# Side-chain replacements in a minibinder for a Providencia winged helix-turn-helix domain

The target, a winged helix-turn-helix domain-containing protein from Providencia (possibly just one domain of it): MSKIQQVIFDDTILYDKESAKIINLLNTNEVATLTVPANECLSIVLKNSPEVTTQKQLFHEVWEAHGIPINSNTFYQNISIIRKAFKQLGYTPDVLITIPRRGIVISKNIDIKKVKNHHLSEKNHWQLSKNH

The starting 74-residue minibinder: EEEEEEEEEEEELEQFMANAYEEYLQYRAQYQRLRRQGAPESEIKWWEALWRDALRLFYEYERELRELRRRQQQ

Predicted starting complex, target first:
Amino acid sequence: MSKIQQVIFDDTILYDKESAKIINLLNTNEVATLTVPANECLSIVLKNSPEVTTQKQLFHEVWEAHGIPINSNTFYQNISIIRKAFKQLGYTPDVLITIPRRGIVISKNIDIKKVKNHHLSEKNHWQLSKNH
Amino acid sequence: EEEEEEEEEEEELEQFMANAYEEYLQYRAQYQRLRRQGAPESEIKWWEALWRDALRLFYEYERELRELRRRQQQ
């Protein structure tokens, strides 16, 4: 049922959709909380990654489908909220890339791992020899 | 040209601050309307979170704008 529950960025940042929190895994006292619309935007962009999410899709799914008026200022405000949350945690890569006339996508320079039911999706899938 | 970035930041904060206050008013009005209509509790709580977020953002942007202007006075 749930499409995105948790996502890990570069093994250093955890995003949890249910709580709307972004957590620094290297210092778990560092947490940022997203607004409701920003959380929904991020979750949709992550779900569609690596495909571009259009602005029209975000306007509809996050706002219009719920009867909420939307304009460009509100949209850019929420994109800014997401970017500031990652910056607040010391994560300097740009997570969201705006592609003019197309939409928003997760940067291809970032390793993302989608986690459901806490399965070990990142477990050694490309770890070479361990000779352990 | 480089000073355009500072003017754009201040303008953006002013727009975000004004927008957040307008959102607060709109979302709170919808919240109150839904309560009067006896809408489902989950819908009412969702609109409550929206107006609380908007009001919090308004004060956060106001603070950021004050700090930006203070730096420009140095």

The site had two neighboring parts. On one side, a target helix presented N73, T74, Y76, Q77, S80, I81 and K84, a largely polar surface met by the binder's F16, N19 and E23 from helix 1 and L57, Y61 and E64 from helix 2. On the other, the target's T35, V36, P37, H66, G67 and I68 formed a more hydrophobic patch, covered mainly by binder helix 2.

All structures and binding effects described here came from computation, not experiment. Each round was compared with the reference, meaning the best design up to that point.

## Round 1

The replacement L50->E put a carboxylate where the binder's leucine had rested against target V36, P37 and I68. The result was a large predicted loss, and the complex could no longer be modelled reliably. Burying a charge among these nonpolar side chains probably cost hydration that nothing there could repay.

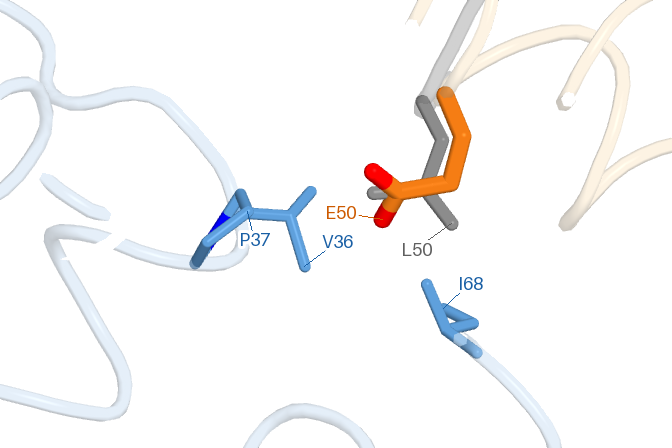
L50->E beside target V36, P37 and I68, with the old side chain in gray, the new one in orange and target residues in blue. The close-ups each come from a single predicted structure, whose polar contacts are dashed; only those that persist from model to model count as bonds in the text.

## Round 2

F16->Y added a hydroxyl to the binder ring that lay across target Y76, Q77 and S80. This gave a predicted loss. Tyrosine kept Q77 and S80 but lost Y76, and binder E23 stopped hydrogen bonding to Q77. The hydroxyl may have nudged the ring out of its seat.

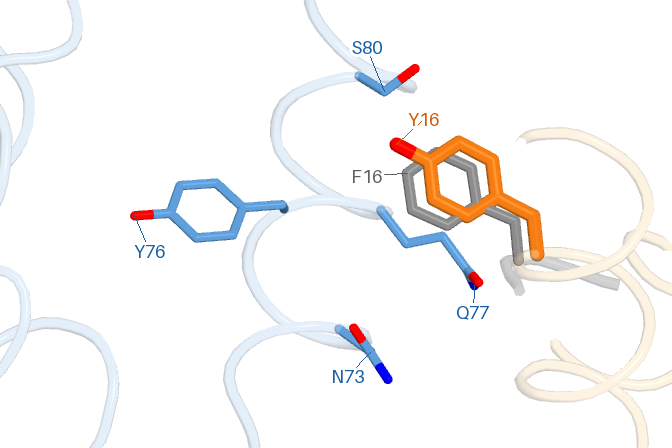
F16->Y with target N73, Y76, Q77 and S80.

## Round 3

F16->R was paired with E23->A, removing both the ring on target Y76, Q77 and S80 and the glutamate that hydrogen bonded to target T74 and Q77. Predicted binding suffered a large loss, with no dependable docking. Helix 1 had probably given up too much of its grip, though the cost could not be divided between the replacements.

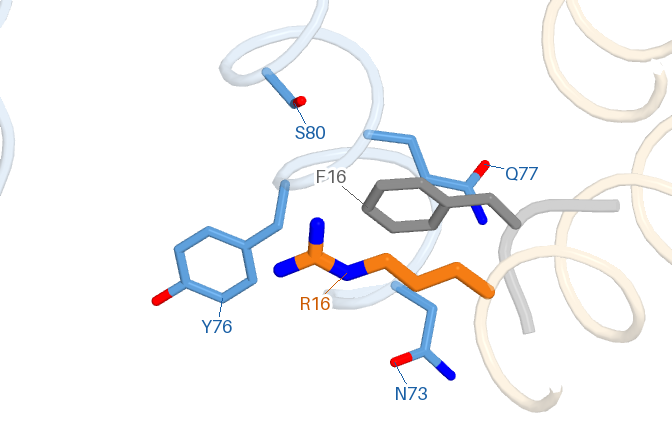
F16->R with target N73, Y76, Q77 and S80.

## Round 4

F16->Q offered a neutral amide to target Y76, Q77 and S80 in place of the phenyl ring. A predicted loss followed. The new residue hydrogen bonded to Q77 through its backbone, but the ring's packing was gone, as was binder E23's bond to Q77. Polar as this surface was, it seemed to prefer a flat nonpolar cover.

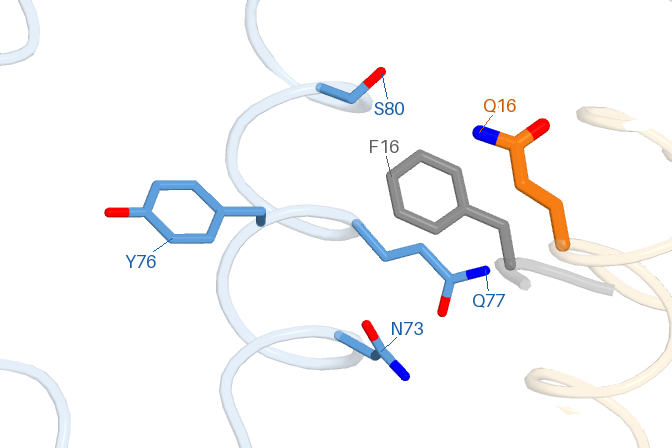
F16->Q with target N73, Y76, Q77 and S80.

## Round 5

On binder helix 2, L57->F enlarged the side chain touching target T35 and I81. The outcome was a predicted loss. Phenylalanine reached the same partners, while target Q77 traded its hydrogen bond with binder E23 for one with the backbone of binder F16. That exchange suggested the rigid ring had shifted the fit between the helices.

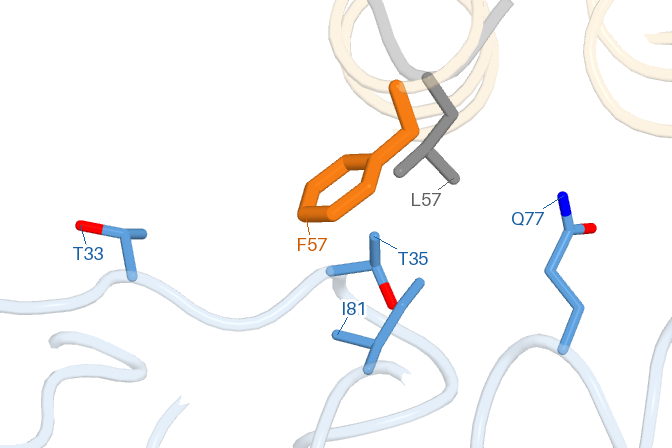
L57->F with target T33, T35, Q77 and I81.

## Round 6

F16->I and E23->F moved the aromatic ring along helix 1. The old F16 had covered target Y76, Q77 and S80, and E23 had bonded to target T74 and Q77. The pair brought a large predicted loss and left the binding mode uncertain. Isoleucine may have been a poor stand-in for a flat ring, or position 23 too cramped for one; neither was tested alone.

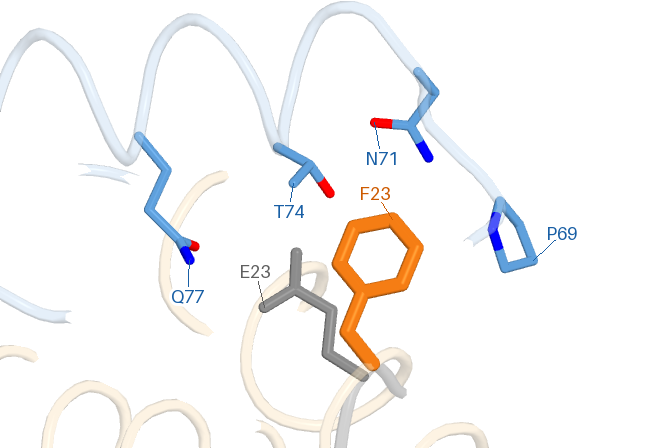
E23->F near target P69, N71, T74 and Q77, with the variant superimposed on the earlier design's pose.

## Round 7

E23->L removed the glutamate's hydrogen bonds to target T74 and Q77, and R56->L replaced an arginine that only grazed target T35. Predicted binding was essentially unchanged, so the reference stood. Binder L23 still leaned on T74, L56 made no lasting contact, and the backbone of binder F16 picked up a bond to Q77. E23's hydrogen bonds thus appeared replaceable, at least in this combination.

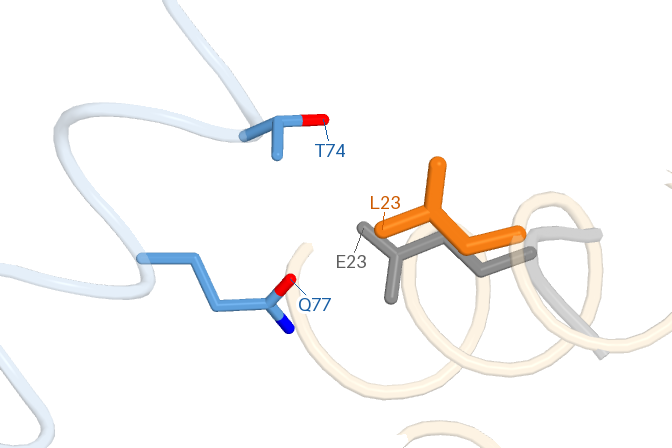
E23->L with target T74 and Q77, the old binder superimposed on the new pose.

## Round 8

Y61->Q and E64->Q replaced a ring resting on target Q77 and a glutamate forming a salt bridge with target K84. Together they produced a predicted loss. Binder Q61 hydrogen bonded to Q77, binder E23 no longer did, and Q64 only brushed K84. The new bond apparently did not make up for the ring and the charge pair combined.

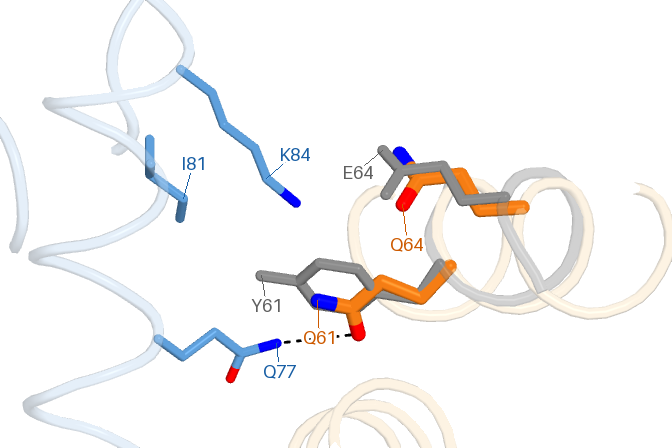
Y61->Q and E64->Q with target Q77, I81 and K84.

## Round 9

D53->E lengthened the acidic binder side chain that touched target T35 and hydrogen bonded to the backbone of target V36. The prediction hardly moved, and aspartate stayed. Glutamate preserved both interactions, although binder L50 slipped off target P37. The extra methylene seemed tolerable while a carboxylate could still reach the backbone.

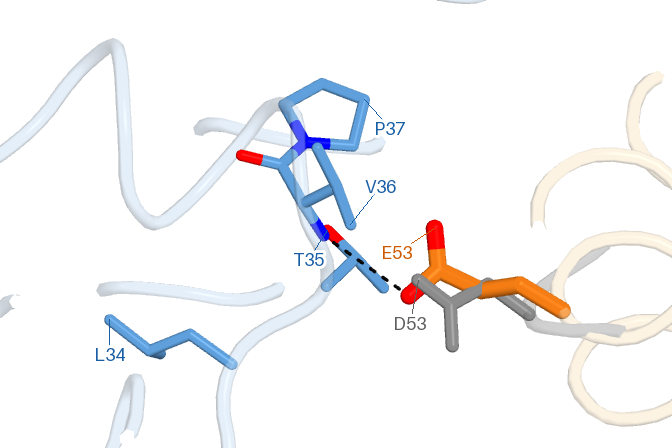
D53->E with target L34, T35, V36 and P37.

## Round 10

F16->L kept the position hydrophobic but took the ring away from target Y76, Q77 and S80. It caused a large predicted loss, and no trustworthy arrangement of the complex emerged. Hydrophobicity alone was seemingly not enough, and phenylalanine's shape probably mattered. Why leucine fared worse than glutamine was unexplained.

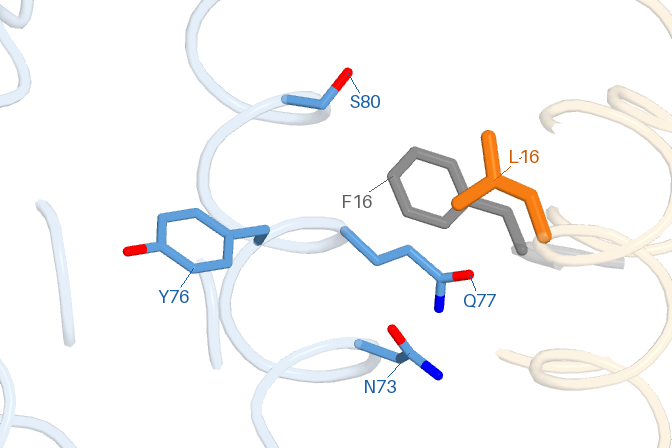
F16->L with target N73, Y76, Q77 and S80.

## Round 11

Q15->R changed a residue at the fringe of target N73, while W47->F shrank the ring lying on target G67 and I68. This was a predicted gain, and both replacements entered the reference. Binder R15 had no persistent partner, F47 kept only I68, and binder W46 drew away from I68. The contacts did not explain the gain; a smaller ring may have sat more easily on the loop, but arginine's contribution was not separated.

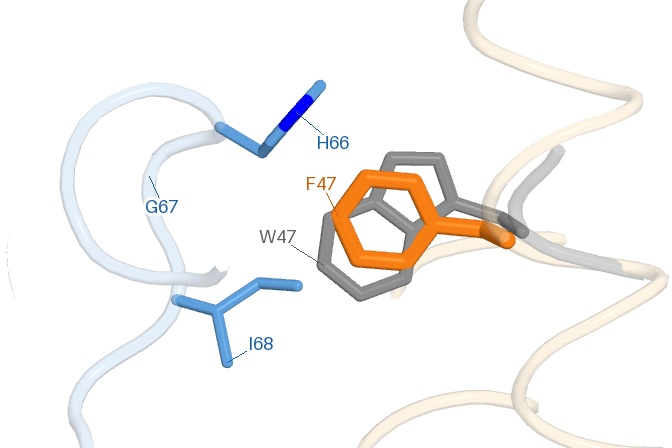
W47->F with target H66, G67 and I68.

## Round 12

D53->N neutralized the group beside target T35 that bonded to the backbone of target V36, and L57->F again placed a ring where leucine met target T35 and I81. A large predicted loss resulted, without a convincing bound structure. Phenylalanine alone had cost less in round 5, hinting that the missing charge added to the damage, though the reference had since changed.

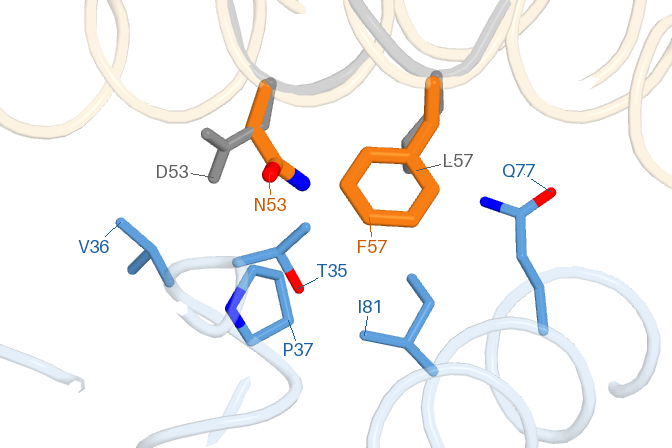
L57->F and D53->N near target T35, V36, P37, Q77 and I81, with the variant superimposed on the earlier design's pose.

## Round 13

W46->Y and F47->L reduced two adjacent binder aromatics. In the reference, W46 touched target V36, E40 and H66, and F47 touched target I68. The pair yielded a predicted gain and was carried forward. Y46 contacted V36, H66 and I68 and hydrogen bonded to the backbone of target V62; L47 stayed on I68, and binder Q30 gained a bond to the backbone of target G67. Smaller side chains may have let these polar groups reach the target's main chain, although neither replacement could be credited alone.

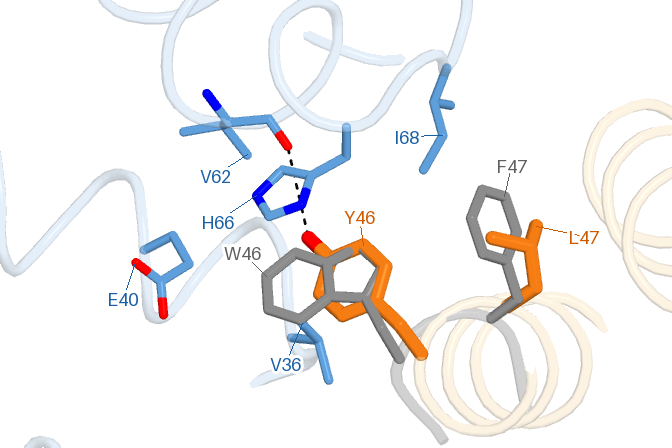
W46->Y and F47->L with target V36, E40, V62, H66 and I68.

## Round 14

Y27->F deleted the hydroxyl from a helix 1 ring that sat against target I68. The change registered as a predicted loss. The ring still met I68, but binder N19 lost its packing against target N73, and the hydrogen bonds from binder E23 to target Q77 and binder Q30 to target G67 disappeared. The hydroxyl may have helped position helix 1, though no direct bond to the target accounted for it.

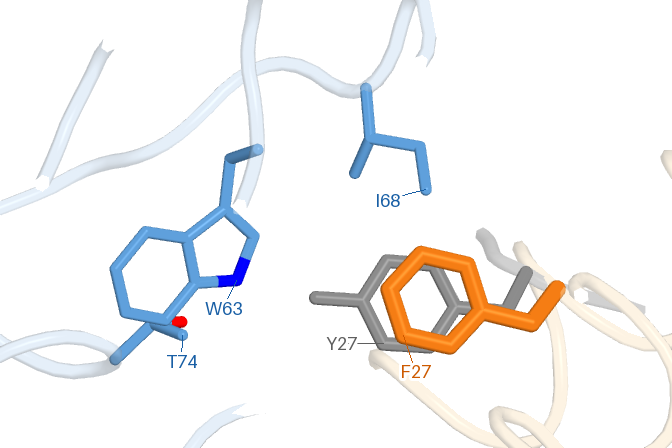
Y27->F with target W63, I68 and T74.

## Round 15

E62->A trimmed a binder glutamate that had no regular contact with the target. The predicted effect was neutral, and the replacement was not kept. Alanine made no steady contact either, as expected for a position outside the interface.

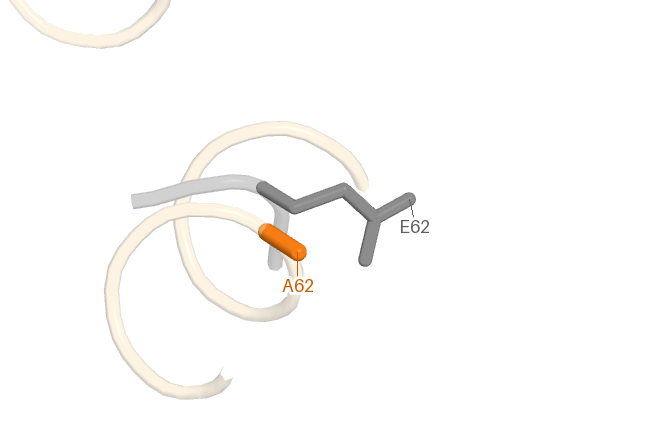
E62->A, with no target residue near enough to be drawn.

## Round 16

L47->M put a more flexible chain where binder leucine touched target I68. Neither a gain nor a loss was predicted, and leucine remained. Methionine held the I68 contact, while binder Q30's bond to the target G67 backbone lapsed, suggesting that this bond was not decisive.

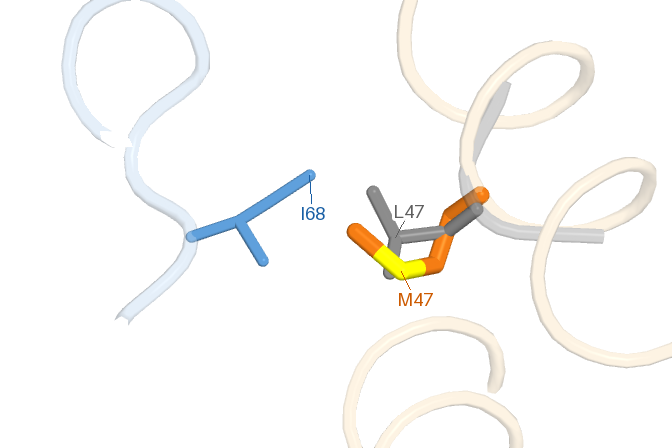
L47->M with target I68.

## Round 17

L57->M exchanged the branched side chain on target T35 and I81 for a longer, unbranched one. A predicted gain made this the new reference. Methionine had the same partners, and binder L47 lost touch with target I68, so the contacts gave no clear reason. A pliable chain may have filled the space better than leucine or the rigid phenylalanine.

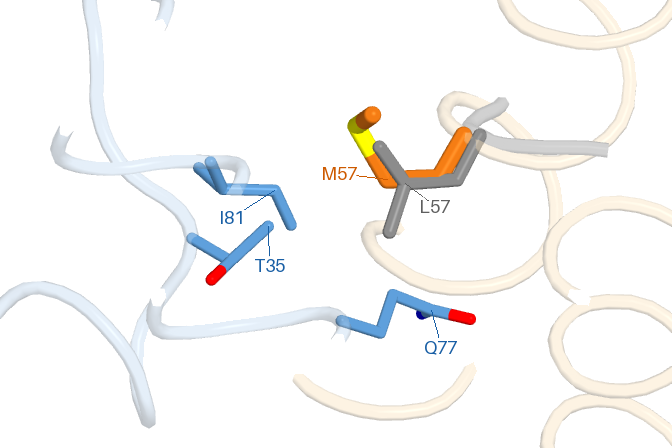
L57->M with target T35, Q77 and I81.

## Round 18

D53->Q replaced the aspartate that touched target T35 and bonded to the target V36 backbone, and M57->L restored leucine where methionine spanned target T35 and I81. The combination came out as a predicted loss. Binder Q53 kept the aspartate's interactions, but L57 reached only I81. The missing charge, the reduced packing or both could have been responsible.

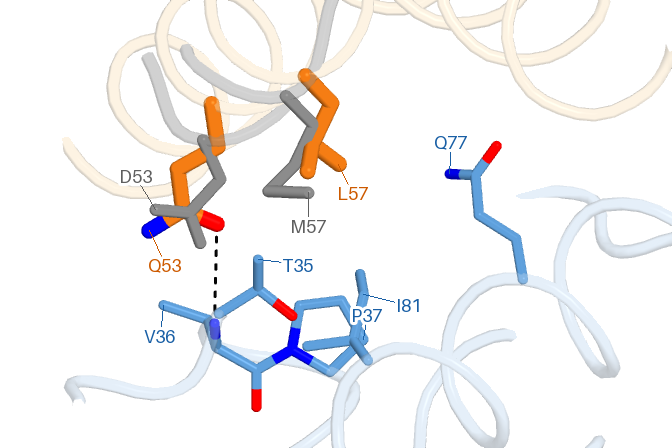
D53->Q and M57->L with target T35, V36, P37, Q77 and I81.

## Round 19

D53->Q was then made alone, again removing the carboxylate next to target T35 and the V36 backbone. The predicted loss was large. Yet glutamine kept the hydrogen bond and touched both T35 and V36, and binder L47 regained target I68, so the contacts did not account for it. Since similarly sized glutamate had been tolerated, charge probably mattered, a carboxylate being a stronger acceptor than an amide. The milder result in round 18 suggested that positions 53 and 57 influenced each other.

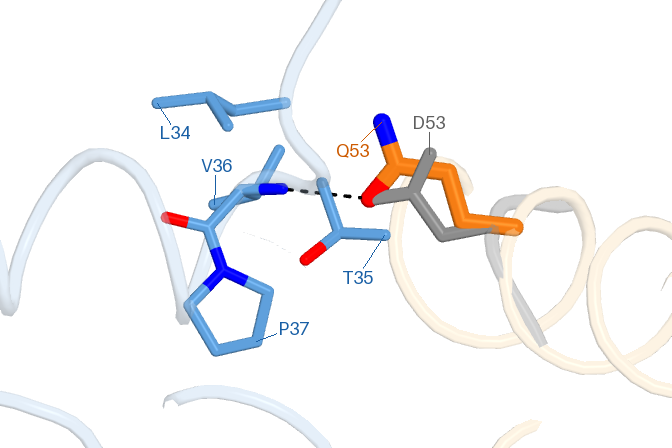
D53->Q with target L34, T35, V36 and P37.

## The resulting design

The best design overall came from round 17. It carried Q15->R, W46->Y, W47->L and L57->M, with a confidently modelled interface and a large predicted gain over the start.

Its sequence: EEEEEEEEEEEELERFMANAYEEYLQYRAQYQRLRRQGAPESEIKYLEALWRDALRMFYEYERELRELRRRQQQ

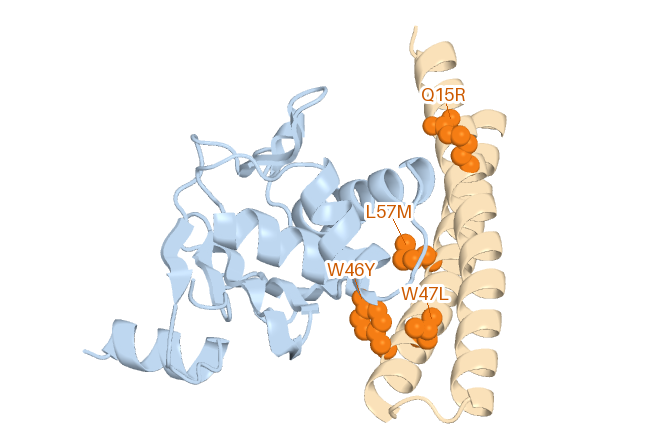
The whole final complex, with the target in pale blue, the binder in pale orange and side chains that differ from the start as orange spheres.

## What this target wants from a binder

Along the target's polar helix, the predictions favored phenylalanine at binder position 16, covering Y76, Q77 and S80; tyrosine, glutamine and leucine each fell short. They also favored keeping binder Y61 and E64 together, against target Q77 and K84. Binder N19 bonded to target T74 and Q77 but was never varied, while position 23 accepted leucine alongside R56->L.

Across the hydrophobic patch, they favored nonpolar L50 on target V36 and P37, a carboxylate at binder position 53 facing the V36 backbone, and flexible methionine at 57 on target T35 and I81. Near target I68, tyrosine was preferred to phenylalanine at binder position 27, and Y46 with leucine or methionine at 47 did better than the bulkier pairs.

The changes to avoid, by these predictions, were burying an acid at binder position 50, neutralizing 53, putting a rigid phenyl ring at 57 and giving up the one at 16.